Biochemist: What surface does this minibinder cover on its target, the persistence and stress-resistance toxin PasT?

Target: MPTIRRSALVEHSAAHMFDLVNDVQAYPRRFRWCSGATVLEQGEDRLVARLDLGLGSFSTWFMTENTLERPHSIDMQLRDGPFKQLHGRWEFHALAEDACKVTLTLEFEPSSRLLGPALAIGFQGLADRMVNDFVRVADEG

Starting binder: EDEVEKKLAKLIKSALKEASKMDEESAIEFISKFLEEIANDPEIISEFDDEEEVERFLKELRSFLIIQLLLPFYSD

Modelled complex:
Amino acid sequence: MPTIRRSALVEHSAAHMFDLVNDVQAYPRRFRWCSGATVLEQGEDRLVARLDLGLGSFSTWFMTENTLERPHSIDMQLRDGPFKQLHGRWEFHALAEDACKVTLTLEFEPSSRLLGPALAIGFQGLADRMVNDFVRVADEG
Amino acid sequence: EDEVEKKLAKLIKSALKEASKMDEESAIEFISKFLEEIANDPEIISEFDDEEEVERFLKELRSFLIIQLLLPFYSD
Repeated sequence: MPTIRRSALVEHSAAHMFDLVNDVQAYPRRFRWCSGATVLEQGEDRLVARLDLGLGSFSTWFMTENTLERPHSIDMQLRDGPFKQLHGRWEFHALAEDACKVTLTLEFEPSSRLLGPALAIGFQGLADRMVNDFVRVADEG
Repeated sequence: EDEVEKKLAKLIKSALKEASKMDEESAIEFISKFLEEIANDPEIISEFDDEEEVERFLKELRSFLIIQLLLPFYSD
């Protein structure tokens, strides 16, 4: 199963970065690539959400069930969407009171071998964009 | 097998390169036509055993193309 990983060192606490990533309803106003976000279930250790990407009729979406362990991790399991299998994990490793290492790991299984290499490149691009955007949002306050 | 995968990879690369030179609405229309061409390409479609496999392949390809277009158009 292909695995994609992107890390960044940030001058923000692990708890701050966890809360930023977990605030899924804020995604459409914070990220131009996200056109919508709907929270279906929410609790201290669980979040079920749908994210929409794209414009109008040329769009796609994911629905994930997220298992939360604040401030350490968010596990995202694809529940419904256009891909066969997709699992994501955010990790927030505290380095100091005001610093952490943020890591996004994506694992996926393509529905067809014909798309394996393309999906790997596409998901690496998505992971890179998401981490960079969260670092930017955190730095902008 | 490998030849169909290489053909598809070349087609995708060319389509994304061409679409990246267009405005957003033109790129969407171009990629939509590209998807239709893939759906009607017997060499590619013959790699799948049934319509359900074809539908999943095309759905995945479409989502990949959307994501790839969003990155350069909306990258801040």

Structural biologist: A largely hydrophobic one, spanning the target's strands around L53 to T60, loops at W33 and P82, and a helical stretch from R113 to R129. The binder's fourth helix supplies most contacts. Every structure and binding effect here is a computational prediction, not a measurement.

Biochemist: The starting binder is our template. Its E60 hydrogen-bonds to target S111, L69 grazes target F58, and L70 meets target L53 and G54. What's the verdict on E60→R, L69→S and L70→I together?

Structural biologist: Unfavorable: weaker predicted binding. The complex can't be modelled reliably, so contacts offer no explanation.

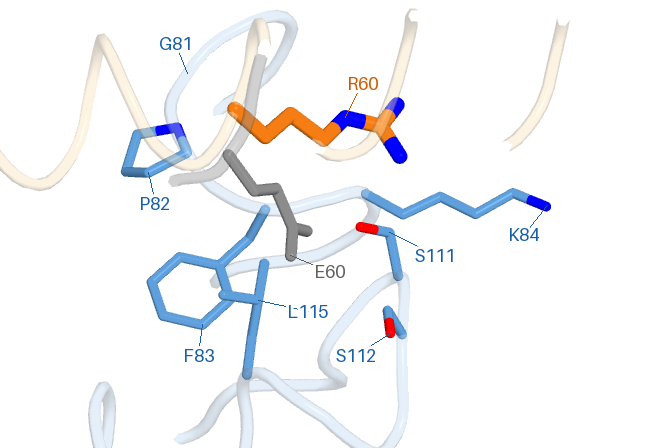
E60→R near target F83 and S111, with the old side chain gray, the new orange and target residues blue. Dashes in these pictures mark polar contacts in a single prediction; a bond that most other predictions lack is treated as absent in the text.

Biochemist: Binder A9 has no steady partner, and S63 hydrogen-bonds to target T60. Would A9→F, S63→A and L70→I loosen the grip?

Structural biologist: No, the predicted grip tightens, and this becomes the template. F9 reaches target P117, A118 and I121, A63 trades its hydrogen bond for contact with target F83, and I70 adds target W33. Extra hydrophobic burial probably helps, though no swap is isolated.

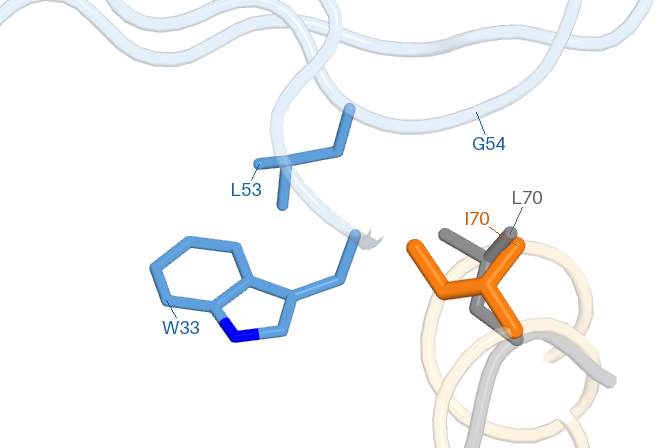
L70→I beside target W33, L53 and G54.

Biochemist: Binder E1 touches target R113, F57 target L115, and L71 target L126 and R129. What do E1→R, F57→L and L71→P do?

Structural biologist: They weaken predicted binding. L57 keeps L115, but R1 leaves R113 and P71 loses both partners. Charge repulsion or a proline-distorted helix could be responsible.

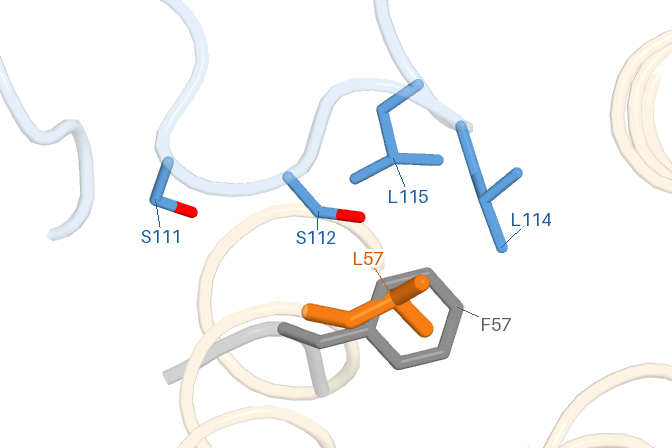
F57→L beside target S112 and L115.

Biochemist: Binder F64 rests against target A118, L119 and G122. True or false: F64→V strengthens binding.

Structural biologist: True, predicted binding improves, and we keep it. Valine retains A118 and L119, while binder I67 reaches G122 and Q68 hydrogen-bonds to the A118 backbone. The smaller side chain seems to let the helices settle together.

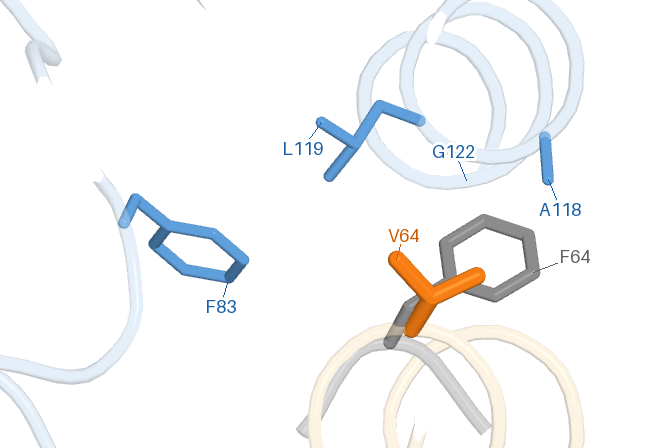
F64→V beside target A118, L119 and G122.

Biochemist: Binder E47 forms a salt bridge with target R113, E60 bonds to target S111 and S112, and S75 skims target R129. Your verdict on E47→I, E60→L and S75→D?

Structural biologist: Very unfavorable: much weaker predicted binding. D75 pairs with R129, but the R113 bridge and serine bonds vanish, and the binder's first helix loses contacts. That patch may have come loose.

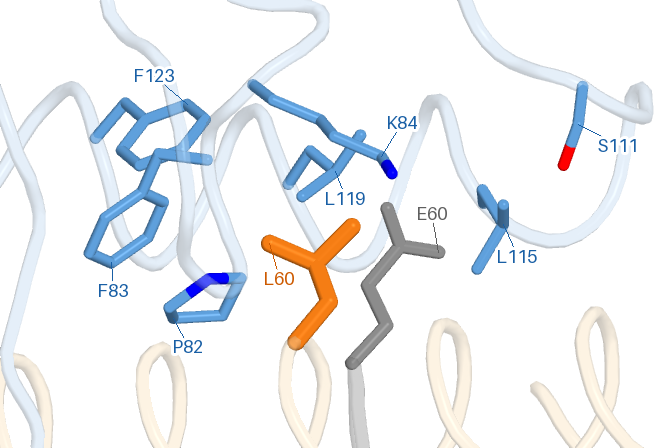
E60→L near target P82, F83 and L115.

Biochemist: Binder D76 has no lasting target contact. Would D76→N cost any grip?

Structural biologist: No, the modelled grip stays the same, as does the template. Asparagine finds no partner either, so this terminal charge seems unimportant.

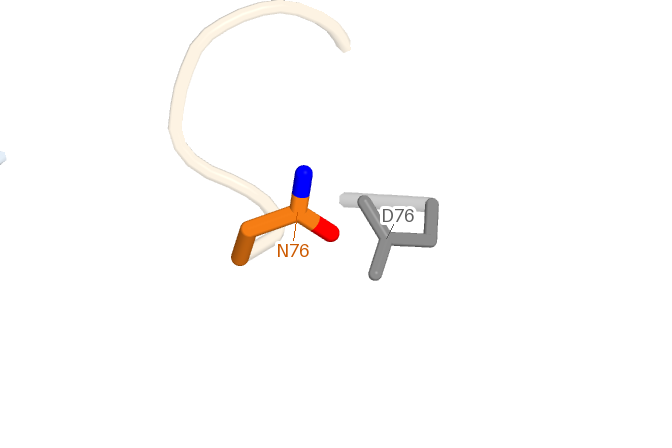
D76→N, with the old binder laid onto the new pose and no target residue close enough to draw.

Biochemist: Binder I31 touches target F58, and K59 target P82. What do I31→A and K59→R do?

Structural biologist: Nothing notable; predicted binding holds steady, so neither is kept. Both retain their partners, and binder L65 joins in at F58, perhaps offsetting the smaller alanine.

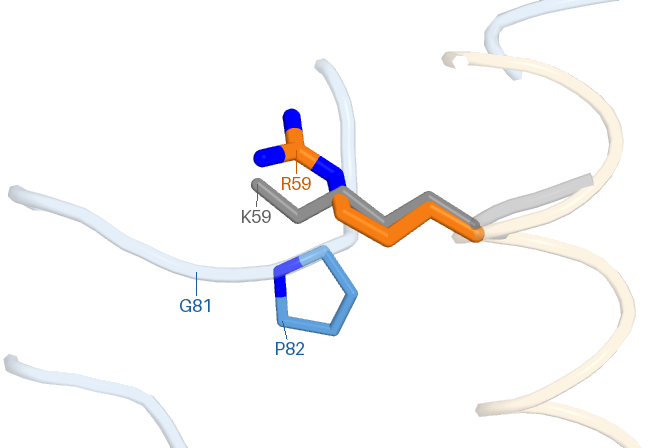
K59→R beside target G81 and P82.

Biochemist: Binder R62 bonds to the target's S59 backbone, V64 meets target A118 and L119, and I66 lies along target F58 to T60. True or false: R62→H, V64→T and I66→V strengthen binding.

Structural biologist: False; predicted binding is essentially unchanged, and the template stands. All three keep their partners, plausibly because histidine can still hydrogen-bond and the others remain compact and branched.

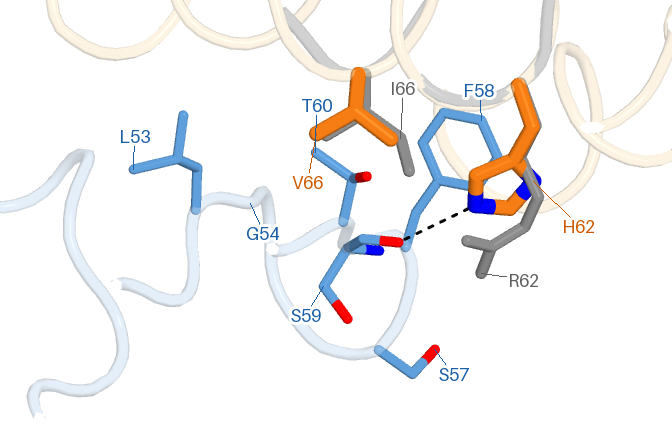
I66→V and R62→H beside target F58, S59 and T60.

Biochemist: Binder L8 touches target L114, E24 target L55, and Y74 target R32, W33, L55 and R129. How do you judge L8→R, E24→D and Y74→Q?

Structural biologist: Unfavorable, with far weaker predicted binding. D24 gains a salt bridge to R32, but Q74 keeps only R129, and R8 sets a charge against greasy L114. Losing the ring or crowding that leucine with charge could each hurt.

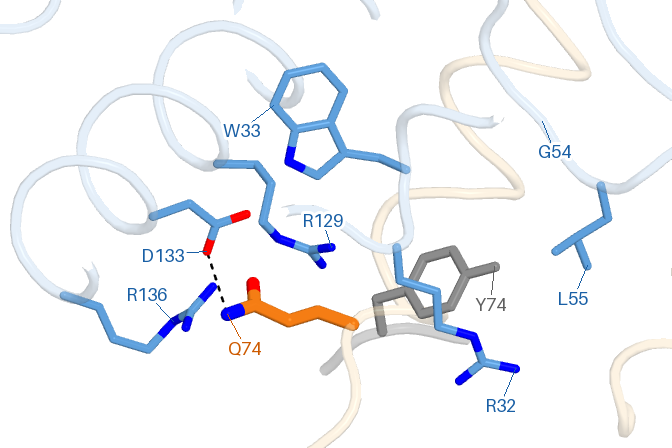
Y74→Q near target R32, W33, L55 and R129.

Biochemist: Binder E1 now pairs with target R113, L61 touches target L115, and L71 target G125 and R129. Would E1→S, L61→P and L71→Y loosen the hold?

Structural biologist: Yes, the predicted hold loosens greatly. Y71 adds target D128, but S1 abandons R113, and binder V4 and E5 slip off target L114. P61 still meets L115, though a mid-helix proline likely strains the backbone.

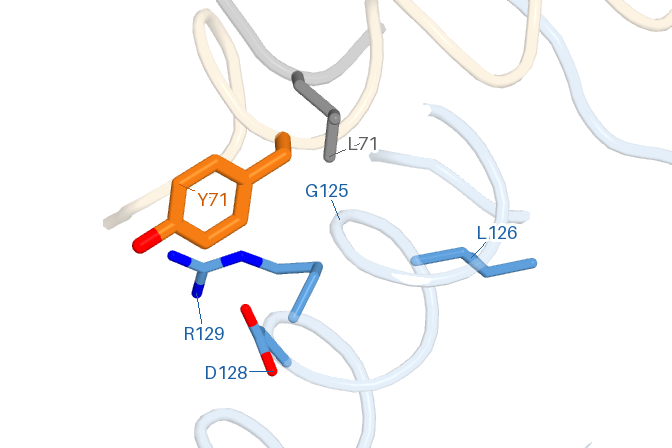
L71→Y beside target G125, D128 and R129.

Biochemist: Binder E5 lies against target L114 and P117, while E1 holds target R113 and E60 the target serines. What do E1→S, E5→M and E60→G do?

Structural biologist: They weaken predicted binding. M5 keeps its partners, but S1 and G60 make only glancing contacts. Removing two acids near R113 may be the cost, though the swaps can't be separated.

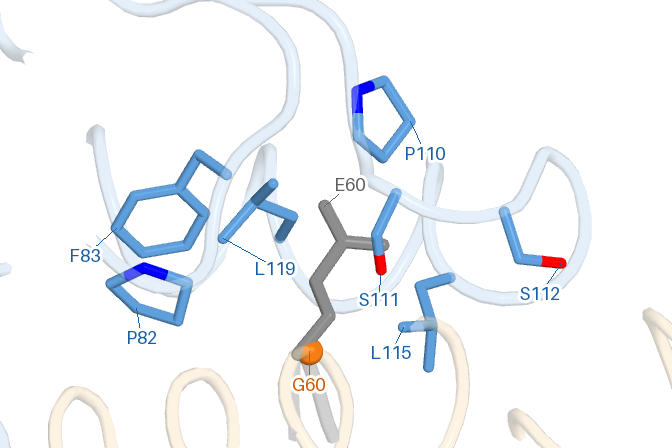
E60→G near target S111, S112 and L115.

Biochemist: Binder E60 also touches target F83, L115 and L119, and I66 follows the target's F58 strand. True or false: E60→G with I66→V strengthens binding.

Structural biologist: True, predicted binding improves, giving a new template. G60 makes little contact, but V66 adds target L53, the backbone of binder R56 bonds to target S111, and binder F57 reaches target S112. Smaller residues may permit closer seating. Each swap has appeared before without an overall gain, so context seems to matter.

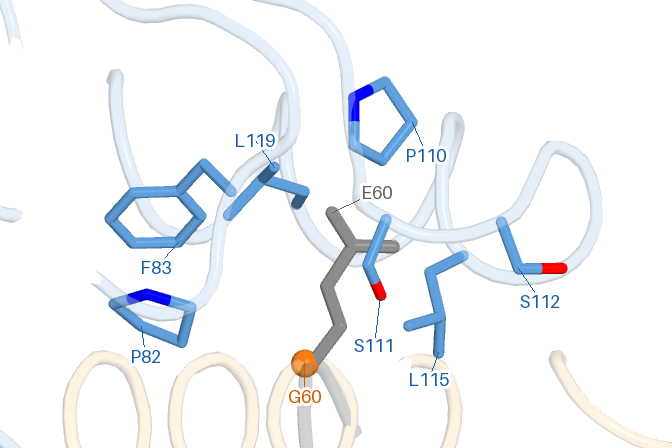
E60→G near target P82, S111 and L115.

Biochemist: Binder E1 now merely brushes target R113 and L114. The verdict on E1→D?

Structural biologist: Indifferent: no real predicted change, so E1 stays. Aspartate has no steady partner, and there was probably little left to lose.

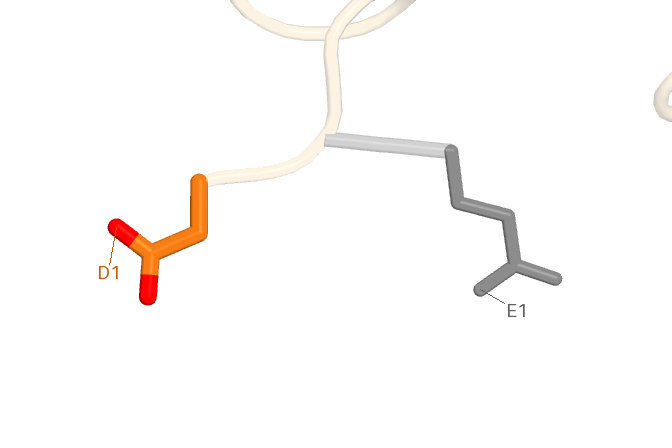
E1→D, with the old binder laid onto the new pose and no target residue near enough to show.

Biochemist: Binder F57 covers target S112, L114 and L115, and L61 also meets L115. Would F57→V with L61→F lose grip?

Structural biologist: Yes, the predicted grip loosens sharply, with no trustworthy placement on the target. Shrinking one side chain and enlarging its neighbor might spoil the fit, but no contacts confirm that.

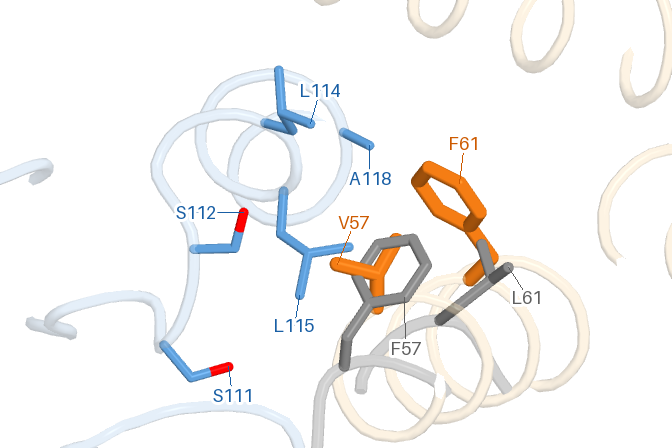
F57→V and L61→F near target S112, L114 and L115.

Biochemist: Binder V64 sits against target A118 and L119. What does V64→F do?

Structural biologist: It greatly weakens predicted binding. The ring regains target G122, but binder I67 loses that contact and V66 loses target L53. This mirrors the earlier swap here, suggesting that bulk props the partners apart.

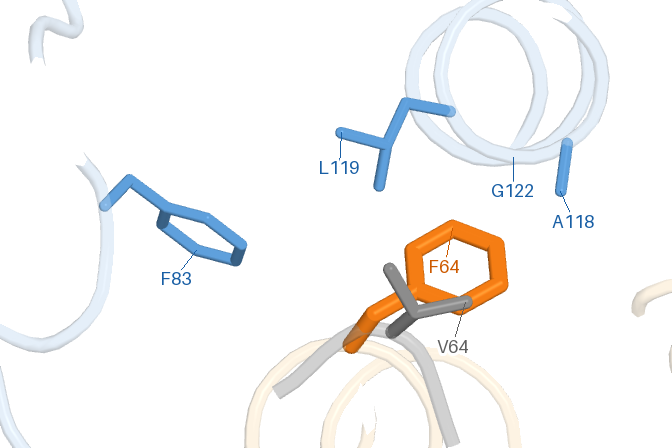
V64→F beside target A118, L119 and G122.

Biochemist: Binder L8 leans on target L114. True or false: L8→M strengthens binding.

Structural biologist: False; predicted binding is essentially unchanged, and leucine stays. Methionine keeps L114, presumably because it is similarly hydrophobic.

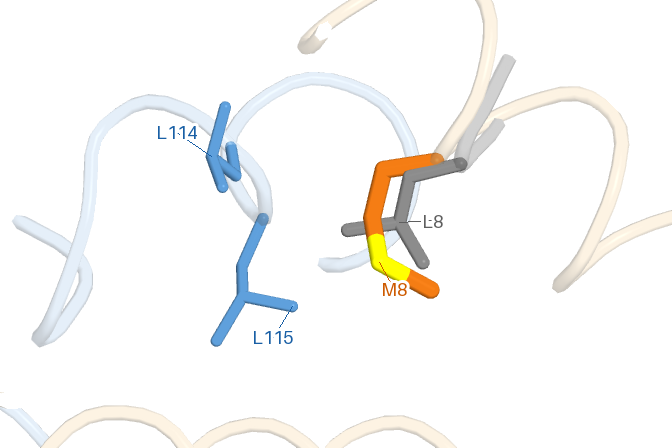
L8→M beside target L114 and L115.

Biochemist: Which design is best overall?

Structural biologist: The one carrying A9→F, E60→G, S63→A, F64→V, I66→V and L70→I. It is predicted to bind far better than the start, with a confidently modelled interface.

Final binder: EDEVEKKLFKLIKSALKEASKMDEESAIEFISKFLEEIANDPEIISEFDDEEEVERFLKGLRAVLVIQLILPFYSD

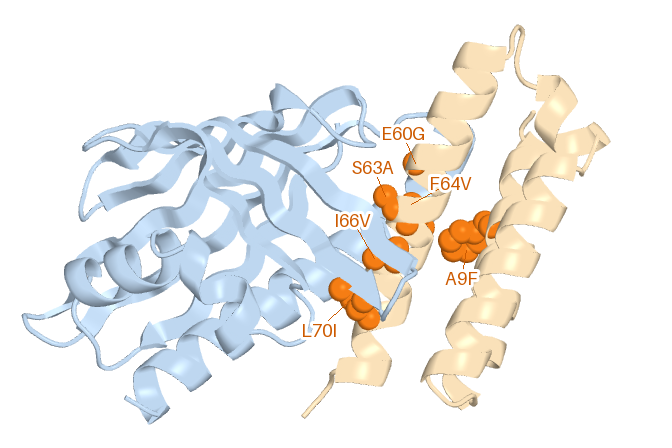
The final complex, with the target pale blue, the binder pale orange and changed side chains as orange spheres.

Biochemist: So what does this target want?

Structural biologist: The predictions favor broad hydrophobic cover with compact residues in the middle. Binder L8, F57 and L61 cover target L114 and L115, F9 reaches target P117 and I121, and I70 and aromatic Y74 meet target W33. Between them sit small G60, A63, V64 and V66. At the edge, acidic E5 and E47 pair with target R113.

The clearest thing to avoid is a bulky ring at binder position 64, the only harmful swap seen alone. Combined swaps also caution against proline in the fourth helix, stripping acids from around R113, putting charge against L114, and giving up the rings at binder 57 and 74.